# Mutating a minibinder against the sulfur carrier protein ThiS

The binder covered a face of bacterial ThiS where exposed strands offered a hydrophobic patch, flanked by arginines and running out into the C-terminal tail. All structures and outcomes here came from a computer model, so they are plausible predictions that no experiment has checked.

Target sequence: MALVRLPRSLVDLFPALPRQAEVPDVGTVAELVASLDARWPGLRDRLCDEGPALREHINVFVDGERSGLSAPLRPDSVVIVLPAVAGG

Starting binder, 92 residues: DSKRYYAAEITRGGRIMTAAIVIDDKGNVTIILADAKDRYTVSAKKVKKIKDLADVVVAILKKVLGEDVDPKNVTVRPDPDDPDWLIITIND

In the starting model, binder Y5 lay against target D63 and V78, T18 against target L82, and A20 and I32 against target F61. Binder W85 covered target P7, R19 and L82, while aspartates in the preceding loop paired with target arginines. Each trial made one mutation in the running best, initially the starting binder, and was compared with it.

## Trial 1: D82E

Binder D82, in the acidic loop, formed a salt bridge with target R5. Lengthening it to glutamate left predicted affinity about level, so the mutation was dropped. E82 rested against target R19 instead, and the exchange of partners may simply have evened out.

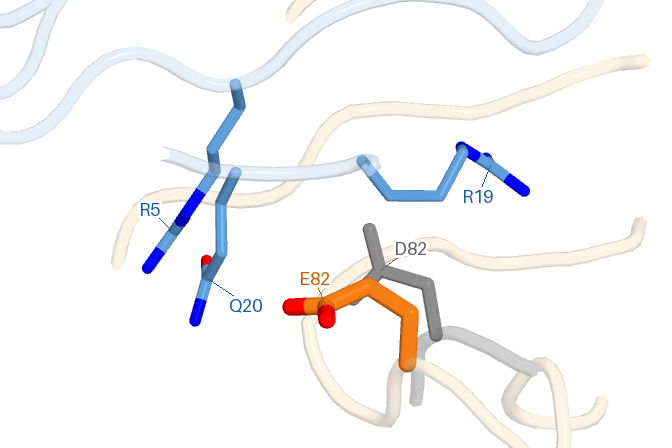
D82E beside target R5, R19 and Q20, with the old side chain gray, the new one orange and target residues blue. Here and below, any dashes link polar atoms that lie close in one sampled model; the description keeps to bonds found in a majority of the models.

## Trial 2: D35M

Loop residue D35 only grazed target A84. With methionine there, the design was expected to be a stronger binder and became the running best. M35 also just brushed A84, so the contacts did not explain the gain. Possibly an uncharged side chain was easier to accommodate beside the target's nonpolar tail.

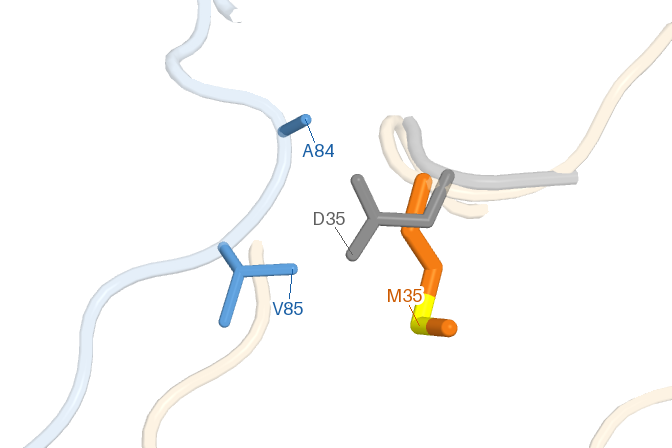
D35M with target A84 and V85.

## Trial 3: I16V

I16, on the binder's second strand, leaned on target A86 in the running best. Valine made no real difference to predicted affinity and was not kept. It barely reached target V85 and A86, and binder A34 lost a backbone hydrogen bond to target N59. Neither contact seemed essential.

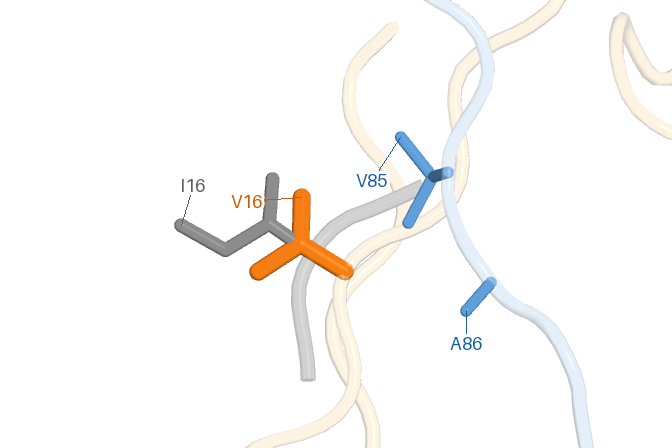
I16V near target V85 and A86.

## Trial 4: A7I

A7, on the first strand, made light contact with target I80 and L82. Predicted affinity fell sharply with isoleucine, and alanine stayed. The model could no longer place the binder with confidence, so there were no reliable new contacts to read. A branched side chain probably needed more room than this spot offered.

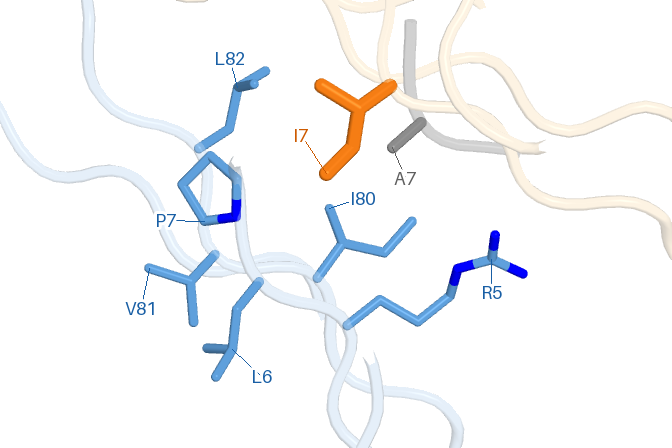
A7I among target R5, L6, P7, I80, V81 and L82.

## Trial 5: I32T

I32, on the third strand, sat against the ring of target F61. The threonine variant was expected to be a stronger binder, and it took over as the running best. T32 still met F61. Threonine keeps isoleucine's branched shape but is smaller and carries a hydroxyl, which may have suited a site where the ring bordered polar target residues.

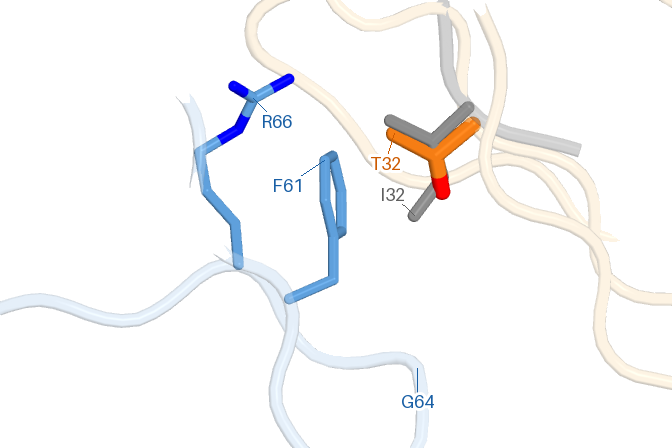
I32T with target F61, G64 and R66.

## Trial 6: E67L

Loop residue E67 had no lasting contact with the target. Predicted affinity held steady with leucine, and the running best was unchanged. L67 made no lasting contact either, so the added hydrophobic surface presumably had nothing on the target to cover.

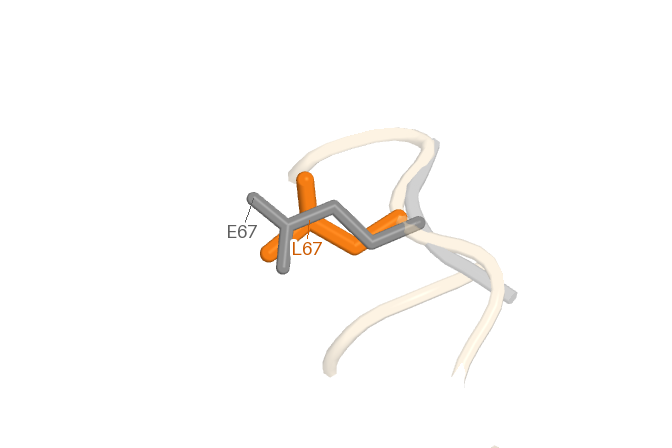
E67L, with no target residue near enough to draw.

## Trial 7: T32L

Binder T32, which rested on target F61, was replaced by leucine. Predicted affinity fell, and threonine was retained. L32 also lay against F61, so the contacts alone did not separate the two. Together with the isoleucine result, this suggested that a larger, greasier side chain fitted less well here.

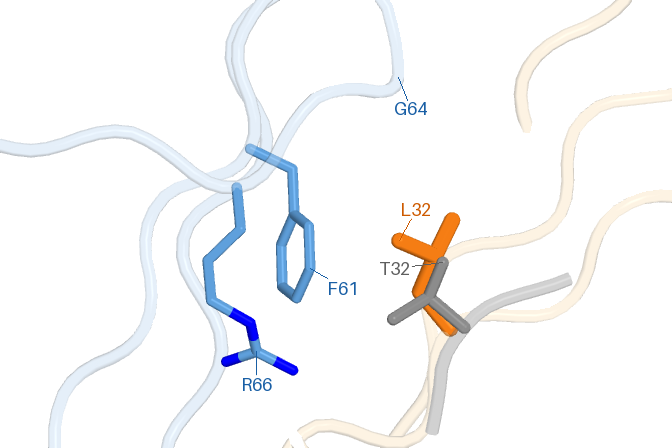
T32L beside target F61, G64 and R66.

## Trial 8: Y6Q

Y6, on the first strand, skimmed target R5 and I80. Glutamine gave what was expected to be a weaker binder, and it was discarded. Q6 kept the same faint contacts. Elsewhere, binder Y5 picked up target G64, while binder A34 lost its backbone hydrogen bond to target R66. The tyrosine may have mattered indirectly, by supporting the binder's sheet.

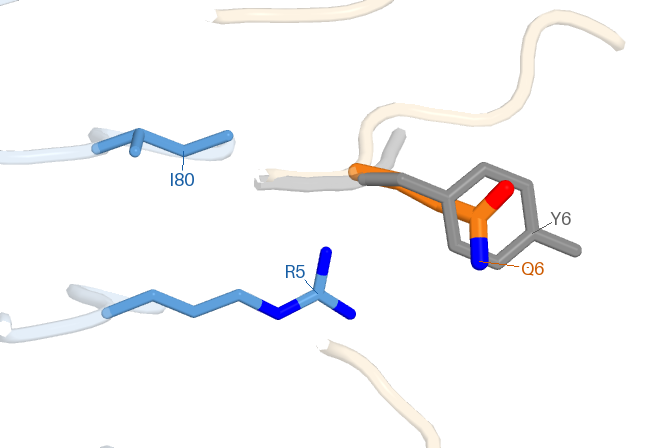
Y6Q with target R5 and I80.

## Trial 9: T32W

Here T32, the neighbour of target F61, became tryptophan. This design was expected to be a weaker binder, so T32 remained. W32 touched both F61 and target R66, but the wider reach did not help. Threonine had now outperformed isoleucine, leucine and tryptophan, consistent with a site that preferred something small or partly polar.

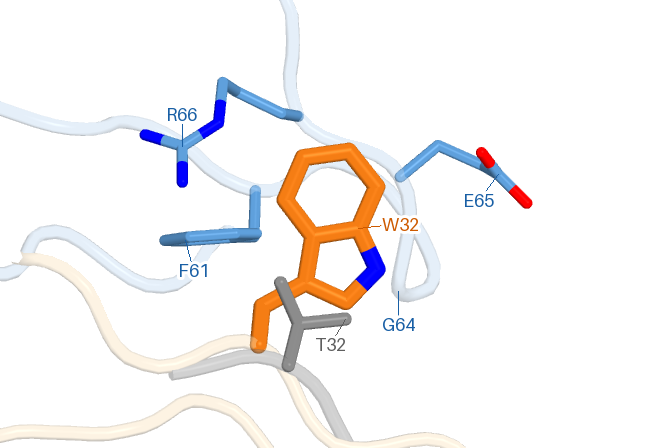
T32W among target F61, G64, E65 and R66.

## Trial 10: D82N

In the current running best, D82 only brushed target R19 and Q20. Predicted affinity rose with asparagine, which was carried forward. N82 settled against R19, and binder A7 made fuller contact with target I80. Glutamate had also reached R19 without benefit, so that contact alone was an unlikely explanation. Shedding a charge that no longer had a firm partner may have helped.

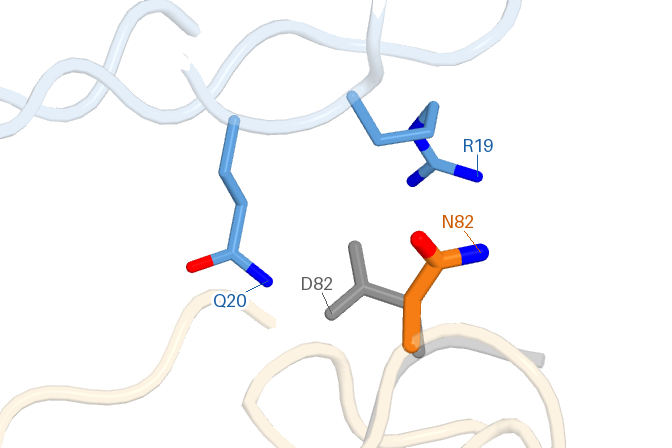
D82N next to target R19 and Q20.

## Trial 11: D84G

D84, in the same loop, lay against target R5 and formed a salt bridge with it. Removing the side chain raised predicted affinity, and the glycine variant became the running best.

G84 barely reached target R5 and Q20, but contacts shifted widely. Binder E9 gained a salt bridge with target R19, while binder D79 lost its bridges to target R8 and R19. Binder Y5 gained contact with target G64, and the backbone of binder A34 switched its hydrogen bond from target R66 to N59. Glycine's freedom to adopt unusual backbone angles may have let the loop relax and the binder seat better.

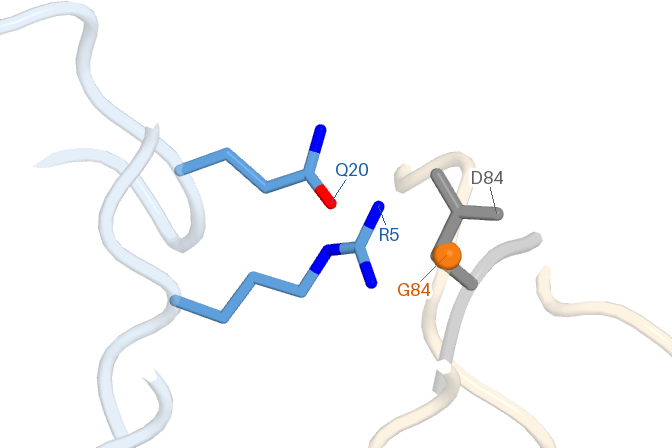
D84G near target R5 and Q20.

## Trial 12: R39E

Loop residue R39 formed a salt bridge with target E65. With the charge reversed, the design was expected to be a stronger binder, and it replaced the running best.

E39 only grazed target R66. Binder A34 gained a backbone-to-backbone hydrogen bond with target V85, M35 a backbone hydrogen bond to target N59, and T18 closer contact with target P83. Binder L33 and A34 gave up backbone bonds to target R66 and N59, respectively. Removing a positive charge near R66 may have helped the loop settle against the tail.

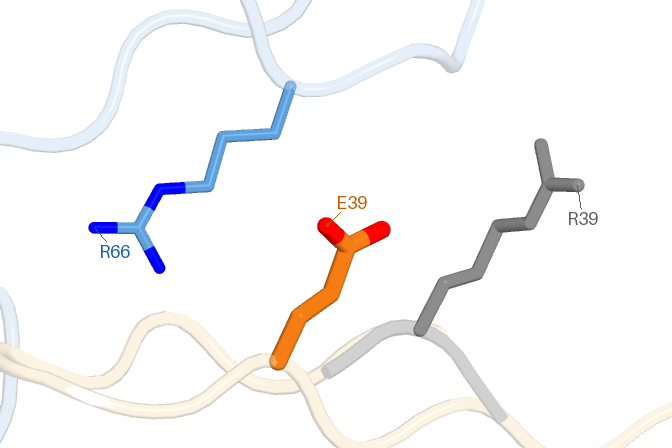
R39E beside target R66, with the old binder overlaid on the new pose.

## Trial 13: Y40P

Y40, on the fourth strand, had no persistent target contact. Proline left predicted affinity essentially where it was and was not adopted. P40 stayed clear of the target too. Proline often disrupts strands, but directly after a loop it may have been easier to tolerate.

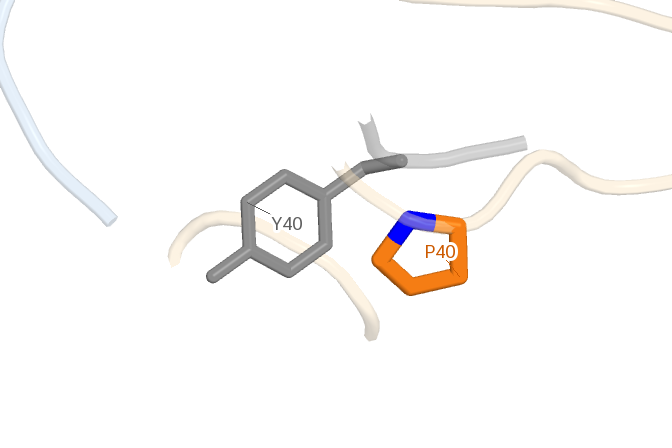
Y40P, with no target residue close enough to show.

## Trial 14: D1L

The binder's N-terminal D1 formed a salt bridge with target R74. Predicted affinity fell on switching to leucine, so aspartate stayed. L1 found no steady partner, although binder W85 gained a hydrogen bond to the backbone of target R19. The lost charge pair was the likeliest cause.

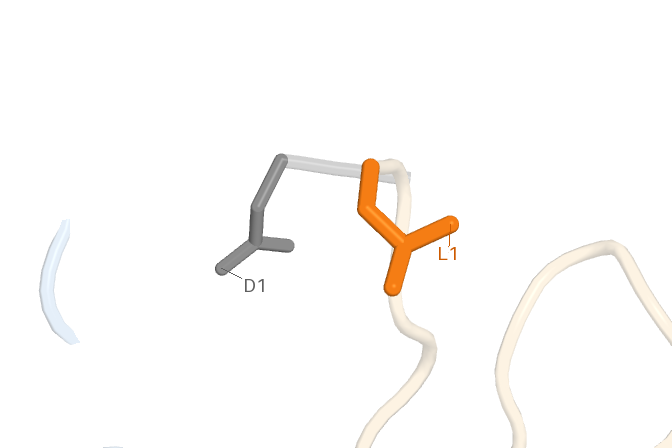
D1L with the old binder overlaid on the new pose and no target residue within drawing range.

## Trial 15: Y5V

Y5, on the first strand, lay across target D63, G64 and V78, and its backbone hydrogen-bonded to target R5. The valine variant was expected to be a far weaker binder and was rejected.

V5 kept the backbone bond and still touched D63 and V78, but missed G64. Binder A34 lost contact with target L82 and M35 lost its backbone bond to target N59, while E39 moved against target R66. The broad ring probably filled this patch and held the binder in register in a way that valine could not.

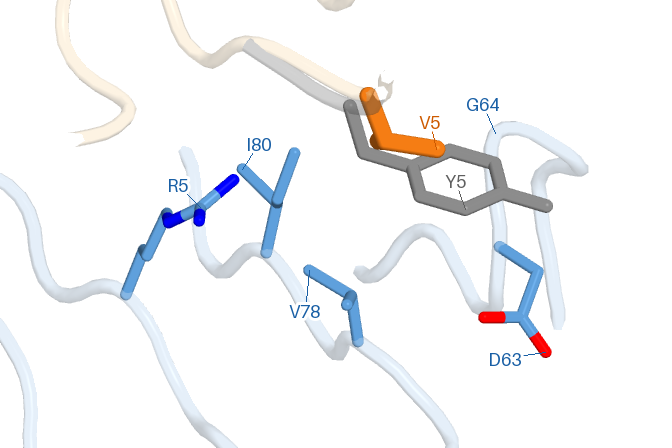
Y5V with target R5, D63, G64, V78 and I80.

## Trial 16: A36P

Loop residue A36 made backbone hydrogen bonds to target R66 and to the backbone of target V85. Proline lowered predicted affinity and was set aside. P36 touched target H57 and A84, but both hydrogen bonds disappeared, as did the one between binder A34 and target V85. Proline lacks an amide hydrogen and restricts the backbone, which likely spoiled the pairing with the tail.

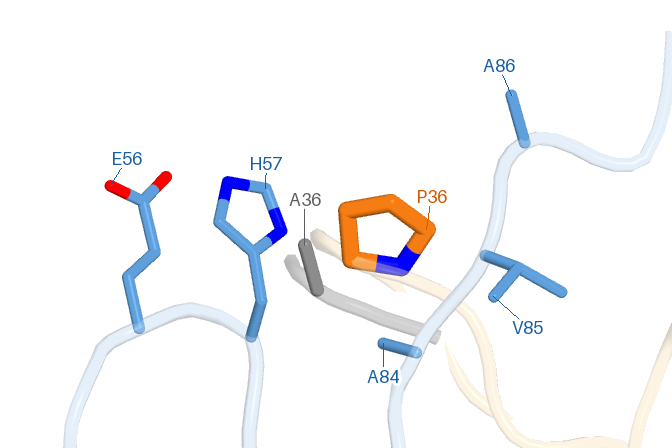
A36P among target E56, H57, A84, V85 and A86.

## Trial 17: W85D

W85, on the sixth strand, spread over target R5, L6, P7, R19 and L82. With aspartate, predicted affinity fell steeply, and tryptophan was kept.

D85 made only a salt bridge with target R19. Binder E9 lost its own bridge to R19, and binder A7 and A34 lost contact with target I80 and L82, respectively, though E39 gained contact with target R66. A charge pair apparently could not replace the large surface that the indole ring had buried.

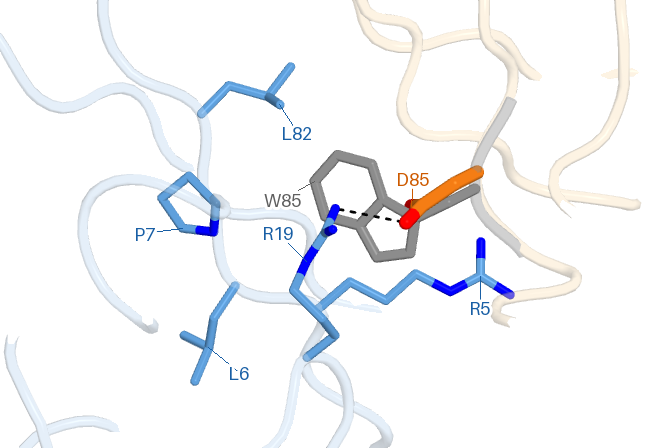
W85D with target R5, L6, P7, R19 and L82.

## The overall best design

The best design came from trial 12 and carried I32T + D35M + R39E + D82N + D84G. It was expected to be a far stronger binder than the starting design, and its interface was modelled with confidence.

Final sequence: DSKRYYAAEITRGGRIMTAAIVIDDKGNVTITLAMAKDEYTVSAKKVKKIKDLADVVVAILKKVLGEDVDPKNVTVRPDPDNPGWLIITIND

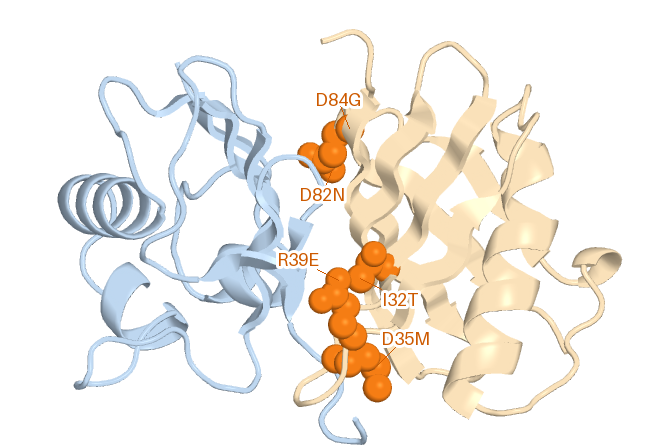
The final complex, with the target pale blue, the binder pale orange and the side chains that differ from the start as orange spheres.

## What the target wanted from a binder

The predictions favored large aromatic side chains at two binder positions: Y5 over target D63, G64 and V78, and W85 over target R5, L6, P7, R19 and L82. Between them they favored small residues, with A7 against target I80 and T32 against target F61. Binder T18 and A20 also lined this central patch, though neither was varied.

Along the target's tail, the predictions favored a loop at binder positions 34 to 36 whose backbone could hydrogen-bond to target N59, R66 and V85, with methionine preferred to aspartate at 35.

Charge preferences depended on position. The modelled interface paired binder D1 with target R74 and E9 with target R8 and R19, and glutamate beat arginine at 39. Yet neutral N82 and G84 did better than aspartates, so nearby arginines did not justify an acid everywhere.

The changes to avoid, on these predictions, were replacing either aromatic anchor with a small residue, adding bulk at 7 or 32, putting proline at 36, and giving up Y6 or the charge at position 1.